Shaping a nanobody against a glutaredoxin family protein

The surface this nanobody covers is one side of a helix and the loops flanking it, on a glutaredoxin family protein from the Parcubacteria group.

Target sequence: MASVVIYTSPTCHFCHMAKEFFAEHNVEYEERDVASNPEFAREVVERSGQMGVPVVFVTKNGGEEEMVVGFDEARLREVLNIQE

Starting nanobody: EVQLVESGGGLVQPGGSLRLSCAASGFTFSNYLSAWFRQAPGKEREGVSGIESGSGTTYYADSVKGRFTISSDNAKNTVYLQMNSLRPEDTAVYYCARLGFPVVKPLDEDYYPYWGKGTLVTVSS

Structure prediction before any mutation:
Amino acid sequence: MASVVIYTSPTCHFCHMAKEFFAEHNVEYEERDVASNPEFAREVVERSGQMGVPVVFVTKNGGEEEMVVGFDEARLREVLNIQE
Amino acid sequence: EVQLVESGGGLVQPGGSLRLSCAASGFTFSNYLSAWFRQAPGKEREGVSGIESGSGTTYYADSVKGRFTISSDNAKNTVYLQMNSLRPEDTAVYYCARLGFPVVKPLDEDYYPYWGKGTLVTVSS
Repeated sequence: MASVVIYTSPTCHFCHMAKEFFAEHNVEYEERDVASNPEFAREVVERSGQMGVPVVFVTKNGGEEEMVVGFDEARLREVLNIQE
Repeated sequence: EVQLVESGGGLVQPGGSLRLSCAASGFTFSNYLSAWFRQAPGKEREGVSGIESGSGTTYYADSVKGRFTISSDNAKNTVYLQMNSLRPEDTAVYYCARLGFPVVKPLDEDYYPYWGKGTLVTVSS
């Protein structure tokens, strides 16, 4: 079963859109708030090379990890195998 | 690659002024938080000032309010710290740091993964 982690902040519009997308498609996810947690703020930058949020990590059943920077709906559908 | 380069440090007499610059490269940005920290010899590093590029919101440590002014030039990807009415207690290595998002404690160094190498400011008679 794939696992989903999303790095977010409260003021991030695209983060809200990504969470709405996950809810719409019944995707369970772990949210890591970078605004209130210094370790998550450093972690997202170190893992992604990106300065911003959202950043989504999908770990598939085989252990392969895919990274999606920003709210890229097309890429998220592909990585999560969401058909429409 | 992300790089932050401070400049503008030097020796100045008490009551004098200096303007520090922090130029950034390798950032993809539309909104960012930049902060200045300083570390005096034998002391812990402390937050000095911060600015959010999007909102223009500024932050200052109580010890520098009214004397230091932070600003940004987004076209040049550069943040400035204007330091006026300098005191011997302001002597320190000044570092800039940056994030791509605002945080609840902008002057908490634990949030910042990217740092410049620092520029020395000496305030002495």

The target's helix presents P38, A41, R42, V44, V45 and E46, between loop stretches V34 to N37 and Q50 to V53. The binder meets them mainly through CDR3, with help from its CDR1 residue F27. Numbering is sequential along each chain and follows no antibody scheme. All structures and outcomes here are computed, and none is measured. Each design changes the binder in the reference, the best design so far.

Design 1. Problem: Y111 lies against target A35 through P38 and hydrogen-bonds to the A35 backbone. What does Y to L at position 111 do? Solution: Predicted binding is far weaker, with no reliable pose. Leucine lacks both ring and hydroxyl, so it probably cannot hold this loop.

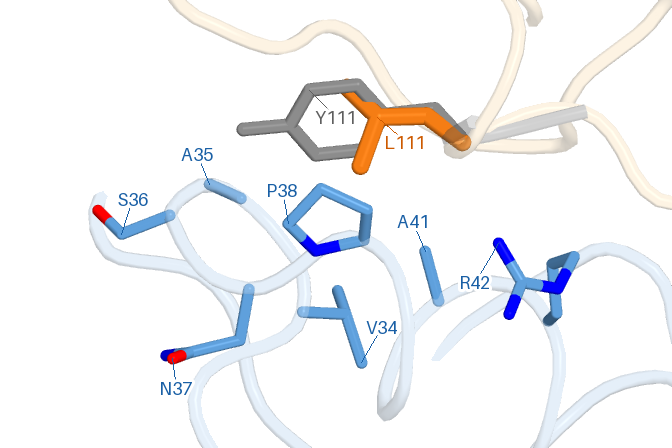
Y to L at position 111, overlaid on the earlier pose near target A35 and P38, with the old side chain gray, the new orange and target residues blue. Only one of the repeated predictions is pictured each time, with dashes for its possible hydrogen bonds; the discussion ignores those that don't recur across predictions.

Design 2. Problem: F101 nestles among target V34, A41, V44 and M51 to V53. What if F to L at position 101 accompanies Y to L at position 111? Solution: Predicted binding is again far weaker, and placement is uncertain. L111 is damaging alone, so the effect of L101 stays hidden.

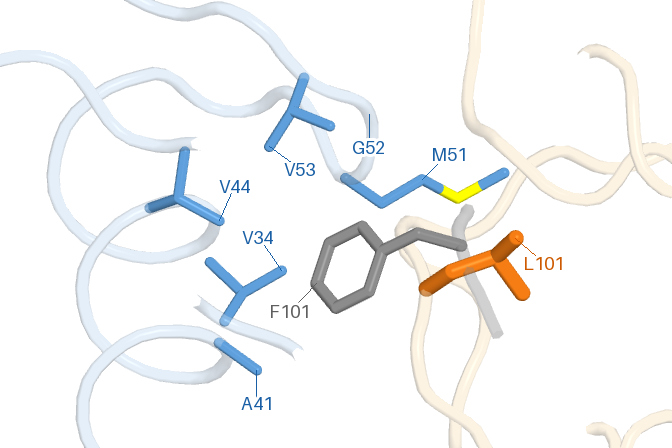
F to L at position 101, among target V34, V44 and M51.

Design 3. Problem: F27 rests on target M51, which also borders the pocket around binder F101. How do F to K at position 27 and F to Y at position 101 fare? Solution: Predicted binding weakens, and no dependable pose emerges. Both add polarity at greasy contacts, so either could be responsible.

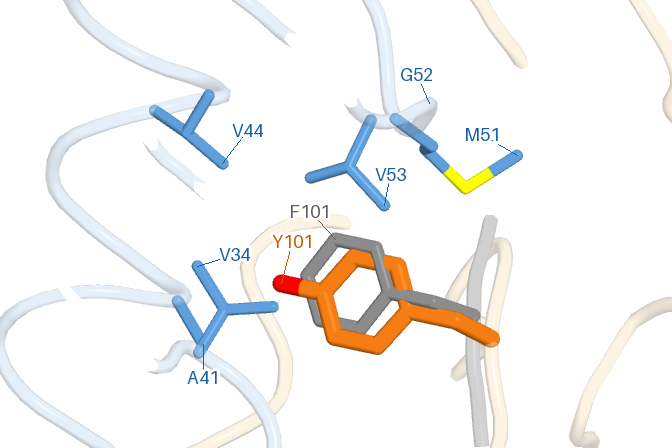
F to Y at position 101, among target A41, V44 and V53.

Design 4. Problem: G100 shares a backbone hydrogen bond with target M51, and V103 touches target A35. What follows G to E at position 100 with V to F at position 103? Solution: Predicted binding is much weaker, without a trustworthy pose. Either larger side chain may crowd a close approach.

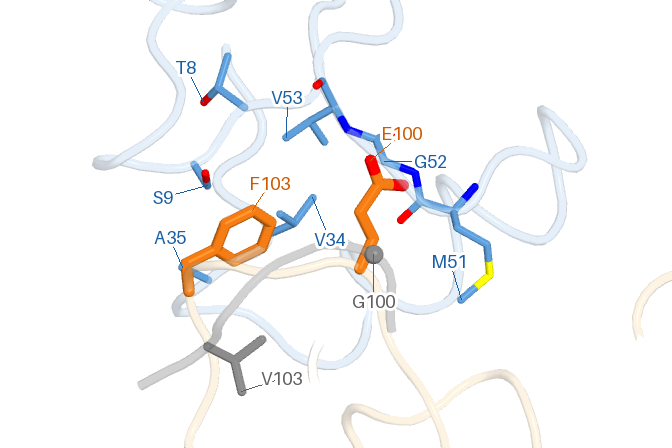
G to E at position 100 and V to F at position 103, overlaid on the earlier pose near target A35 and M51.

Design 5. Problem: P113 sits against target R42 and V45. What does P to F at position 113 bring? Solution: Predicted binding is stronger, and this becomes the reference. F113 contacts target V45 and E46, plausibly covering exposed nonpolar surface on the helix.

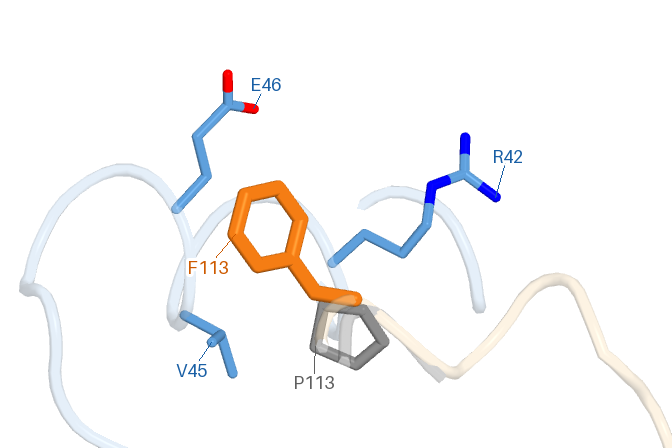
P to F at position 113, beside target R42, V45 and E46.

Design 6. Problem: D108 grazes target P38, while Y111 bonds to the target's A35 backbone. What about D to S at position 108 with Y to F at position 111? Solution: Predicted binding is weaker, and the pose is unsettled. Losing the hydroxyl or the charge could explain it.

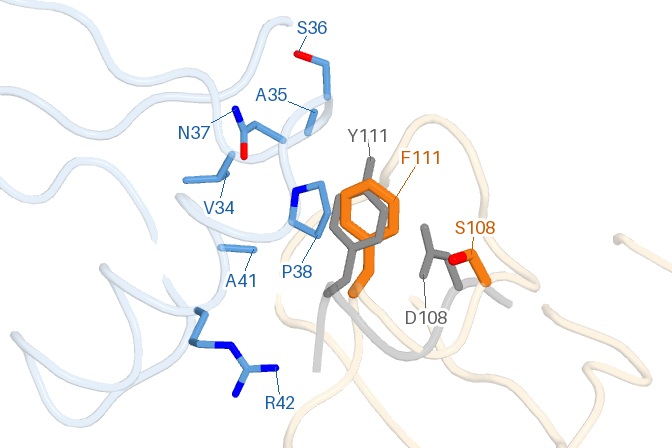
D to S at position 108 and Y to F at position 111, near target A35 and P38.

Design 7. Problem: V104 touches target A35 and pairs with its backbone; D110 contacts target P38 and R42. What comes of V to D at position 104 with D to T at position 110? Solution: Stronger predicted binding carries both into the reference. D104 keeps those contacts and adds target S36, which binder Y111 releases, while T110 only brushes its partners. Aspartate may suit the polar loop, but neither change is isolated.

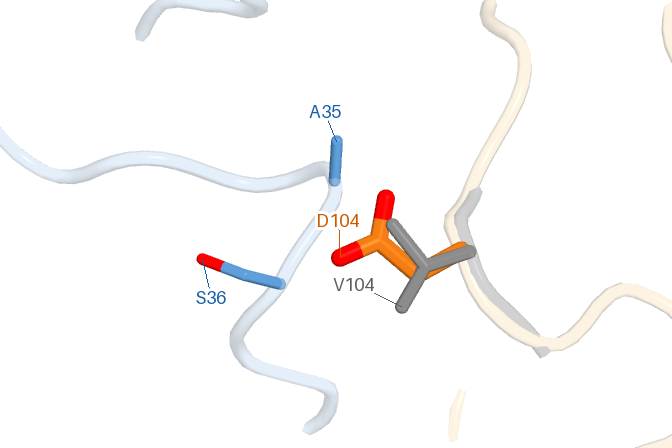
V to D at position 104, beside target A35 and S36.

Design 8. Problem: Y112 just reaches target R42. How does Y to W at position 112 fare? Solution: Predicted binding is far weaker, with no reliable placement. So marginal a contact does not explain this; tryptophan may disturb CDR3 beside the binder's bulky F113.

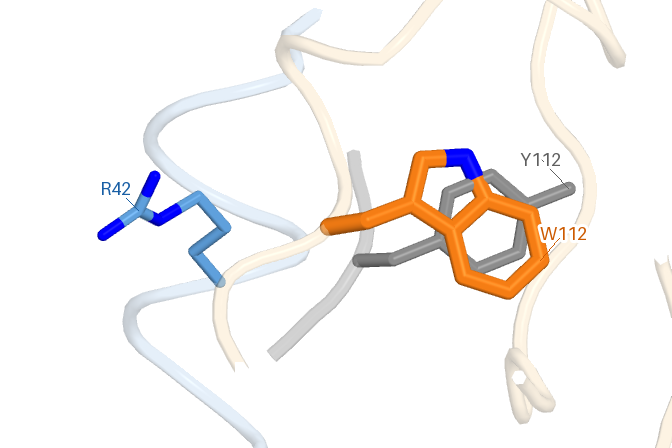
Y to W at position 112, overlaid on the earlier pose near target R42.

Design 9. Problem: D104 lies against target A35 and S36. What does D to M at position 104 do? Solution: It weakens predicted binding. M104 keeps the backbone bond and the S36 contact but loses packing against A35, while binder Y111 regains S36. A short polar side chain seems to fit better.

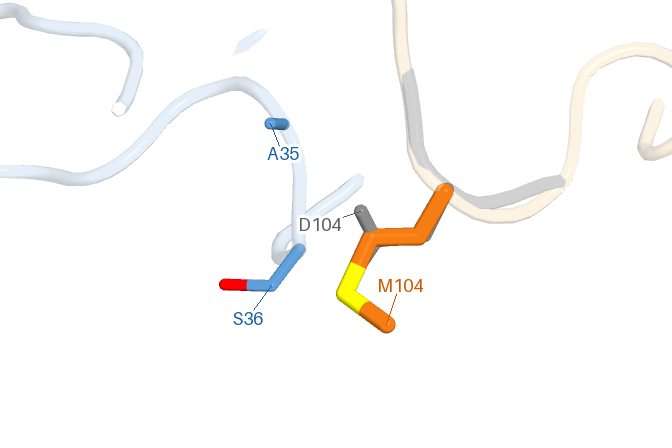
D to M at position 104, beside target A35 and S36.

Design 10. Problem: Y112 skims target R42, and F113 covers target V45 and E46. What follows Y to W at position 112 with F to P at position 113? Solution: Predicted binding is stronger, making this the reference. W112 still only skims R42, P113 returns to R42 and V45, and binder R98 loses its packing against target M51. Only proline separates this from design 8, suggesting that it provides the room or loop shape tryptophan needs.

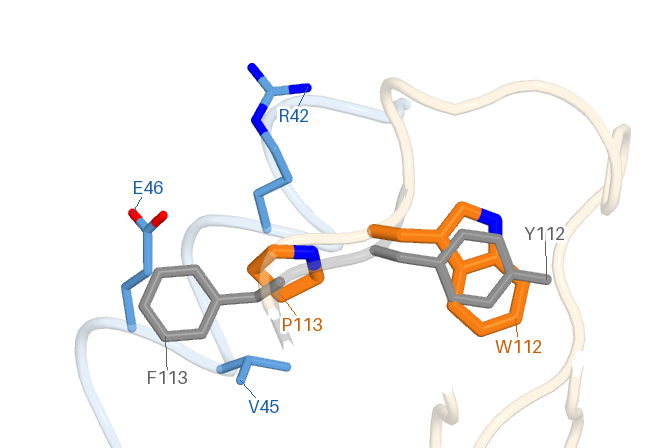
Y to W at position 112 and F to P at position 113, near target R42, V45 and E46.

Design 11. Problem: P113 meets target R42 and V45, and Y114 meets target M51. What about P to M at position 113 with Y to F at position 114? Solution: Predicted binding is much weaker. M113 trades V45 for target E46, while F114 stays on M51. The cost may lie in losing proline's rigidity or tyrosine's hydroxyl.

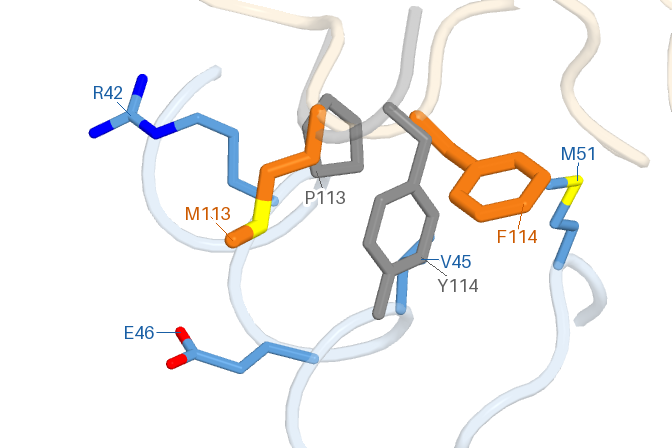
P to M at position 113 and Y to F at position 114, near target R42, E46 and M51.

Design 12. Problem: P102 grazes target T11 and A35, and D104 contacts target A35 and S36. How do P to S at position 102 and D to A at position 104 fare? Solution: Together they weaken predicted binding. S102 grazes only A35, A104 keeps just the backbone bond, and binder Y111 loses target A41. Reduced packing or a looser loop could be responsible.

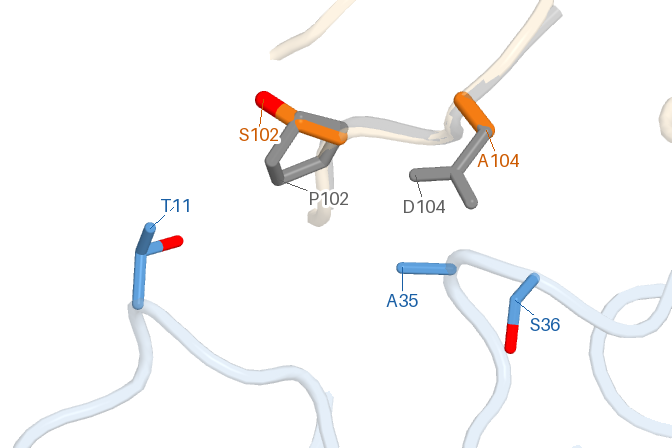
P to S at position 102 and D to A at position 104, near target T11, A35 and S36.

Design 13. Problem: F27 leans on target M51. What does F to T at position 27 do? Solution: Predicted binding is weaker. T27 makes no lasting contact, and binder F29 loses target M51 and G52, although binder F101 gains target V45. The ring probably helps seat CDR1.

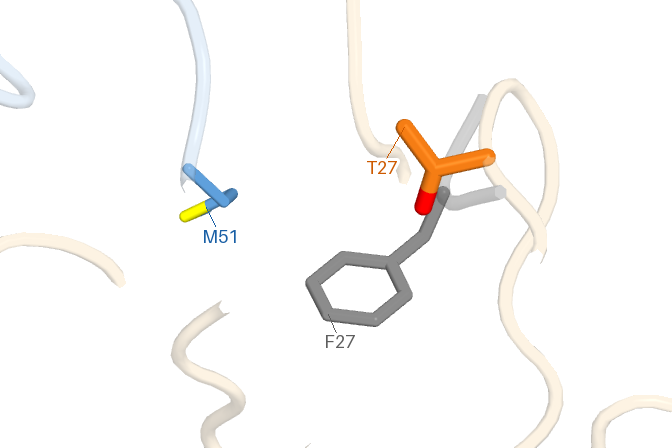
F to T at position 27, beside target M51.

Design 14. Problem: G100 and D104 pair with the backbones of target M51 and A35, respectively. What follows G to I at position 100 with D to Y at position 104? Solution: Predicted binding is far weaker, with no credible pose. As in design 4, replacing glycine may obstruct backbone pairing, though the other change could contribute.

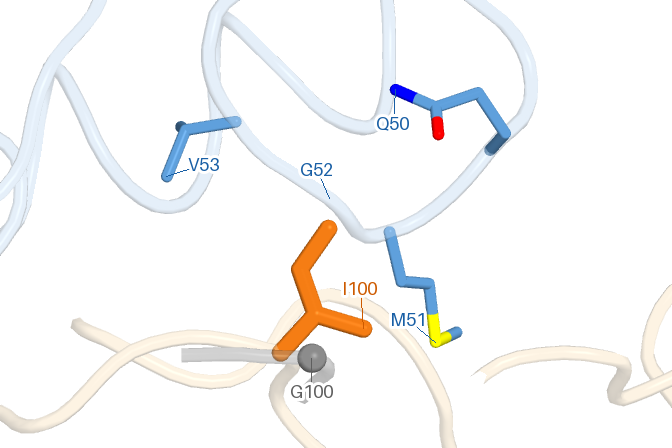
G to I at position 100, overlaid on the earlier pose near target Q50 to V53.

Design 15. Problem: D108 only brushes target P38. What does D to S at position 108 do alone? Solution: Predicted binding becomes much weaker. S108 has no persistent target contact, but that small loss does not explain the drop. Aspartate may stabilize CDR3, so design 6 cannot be blamed simply on its missing hydroxyl.

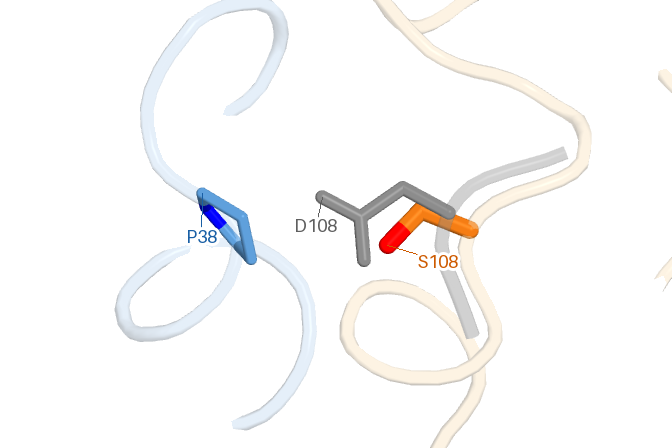
D to S at position 108, near target P38.

Design 16. Problem: F29 covers target M51 and G52; Y111 contacts target A35, P38 and A41. What about F to L at position 29 with Y to P at position 111? Solution: Predicted binding is far weaker, and placement is unresolved. Either lost ring could matter, and proline may also distort the loop.

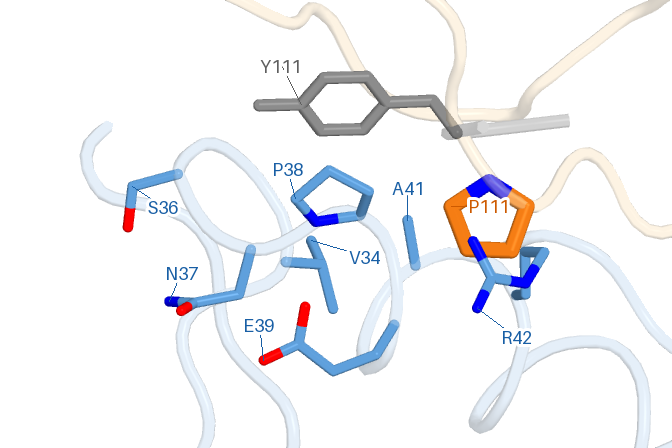
Y to P at position 111, overlaid on the earlier pose near target P38 and A41.

Design 17. Problem: F27 rests on target M51, which binder R98 grazes. What comes of F to Y at position 27 with R to W at position 98? Solution: Predicted binding is essentially unchanged, so the reference stays. Y27 contacts target Q50 and M51 and hydrogen-bonds to the M51 and G52 backbones. W98 still grazes M51, and binder F29 loses G52, so gains and losses may cancel.

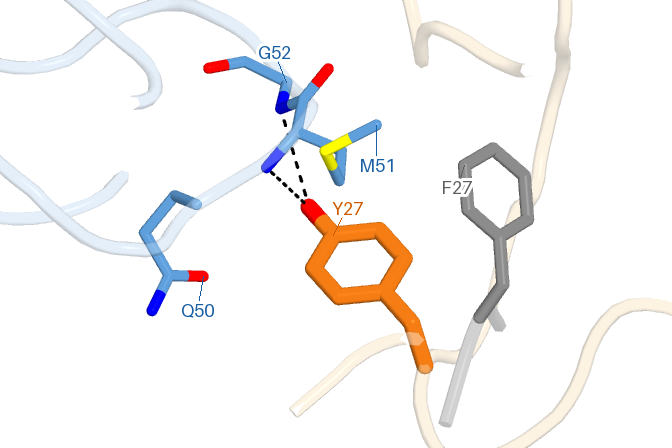
F to Y at position 27, beside target Q50, M51 and G52.

Design 18. Problem: F27 touches target M51, and Y111 holds target A35, P38 and A41. How do F to V at position 27 and Y to V at position 111 fare? Solution: Predicted binding is much weaker, with no dependable pose. Valine is probably too short, consistent with designs 1 and 13.

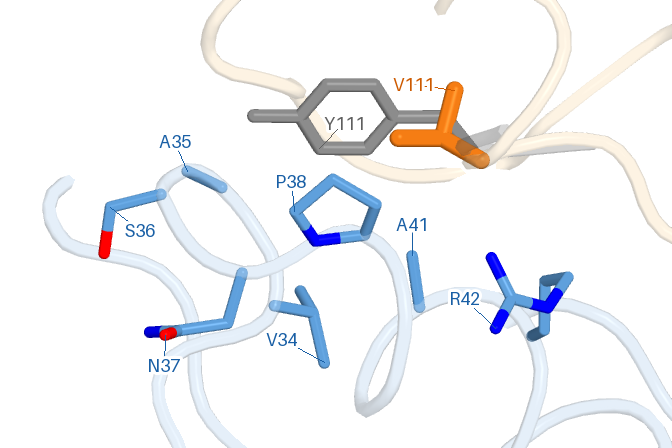
Y to V at position 111, overlaid on the earlier pose near target A35, P38 and A41.

Design 19. Problem: F27 lies on target M51, and binder R98 just reaches it. What follows F to L at position 27 with R to P at position 98? Solution: Predicted binding weakens. L27 loses steady contact, while P98 brushes M51. Binder L99 and P113 gain target M51 and E46, but binder V2 and V3's counterpart in CDR3, V103, lose target M51 and A35. Either change may shift how the loops sit.

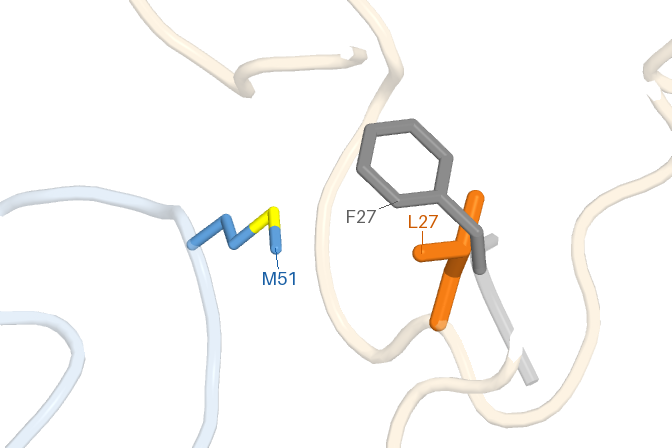
F to L at position 27, beside target M51.

The best overall is design 10, carrying V to D at position 104, D to T at position 110 and Y to W at position 112. Its predicted binding is far stronger than the starting nanobody's, and its interface is modelled with moderate confidence.

Final sequence: EVQLVESGGGLVQPGGSLRLSCAASGFTFSNYLSAWFRQAPGKEREGVSGIESGSGTTYYADSVKGRFTISSDNAKNTVYLQMNSLRPEDTAVYYCARLGFPVDKPLDETYWPYWGKGTLVTVSS

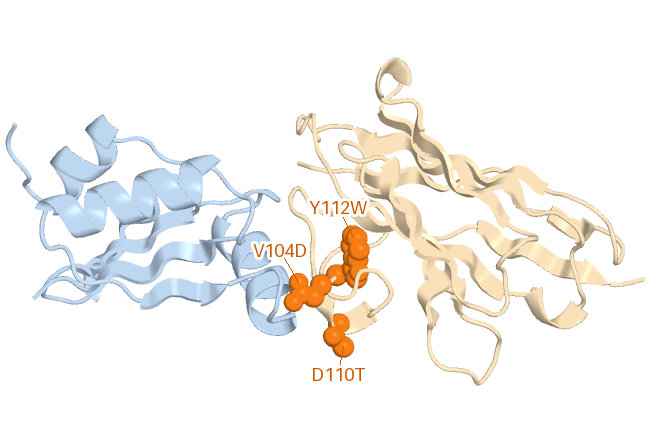
The final complex, with the target pale blue, the binder pale orange and side chains that differ from the start as orange spheres.

The predictions favor an aromatic core on the binder: F101 in the nonpolar pocket between helix and loops, Y111 against target A35, P38 and A41, and rings at positions 27, 29 and 114 around target M51. Backbone hydrogen bonds fasten both target loops, with glycine apparently preferred at binder position 100 and aspartate at 104, the latter introduced together with T110.

They also favor keeping binder D108 despite its faint contact, and pairing W112 with P113. They argue against aliphatic replacements at positions 27 and 111, adjacent W112 and F113, and probably any bulk at position 100.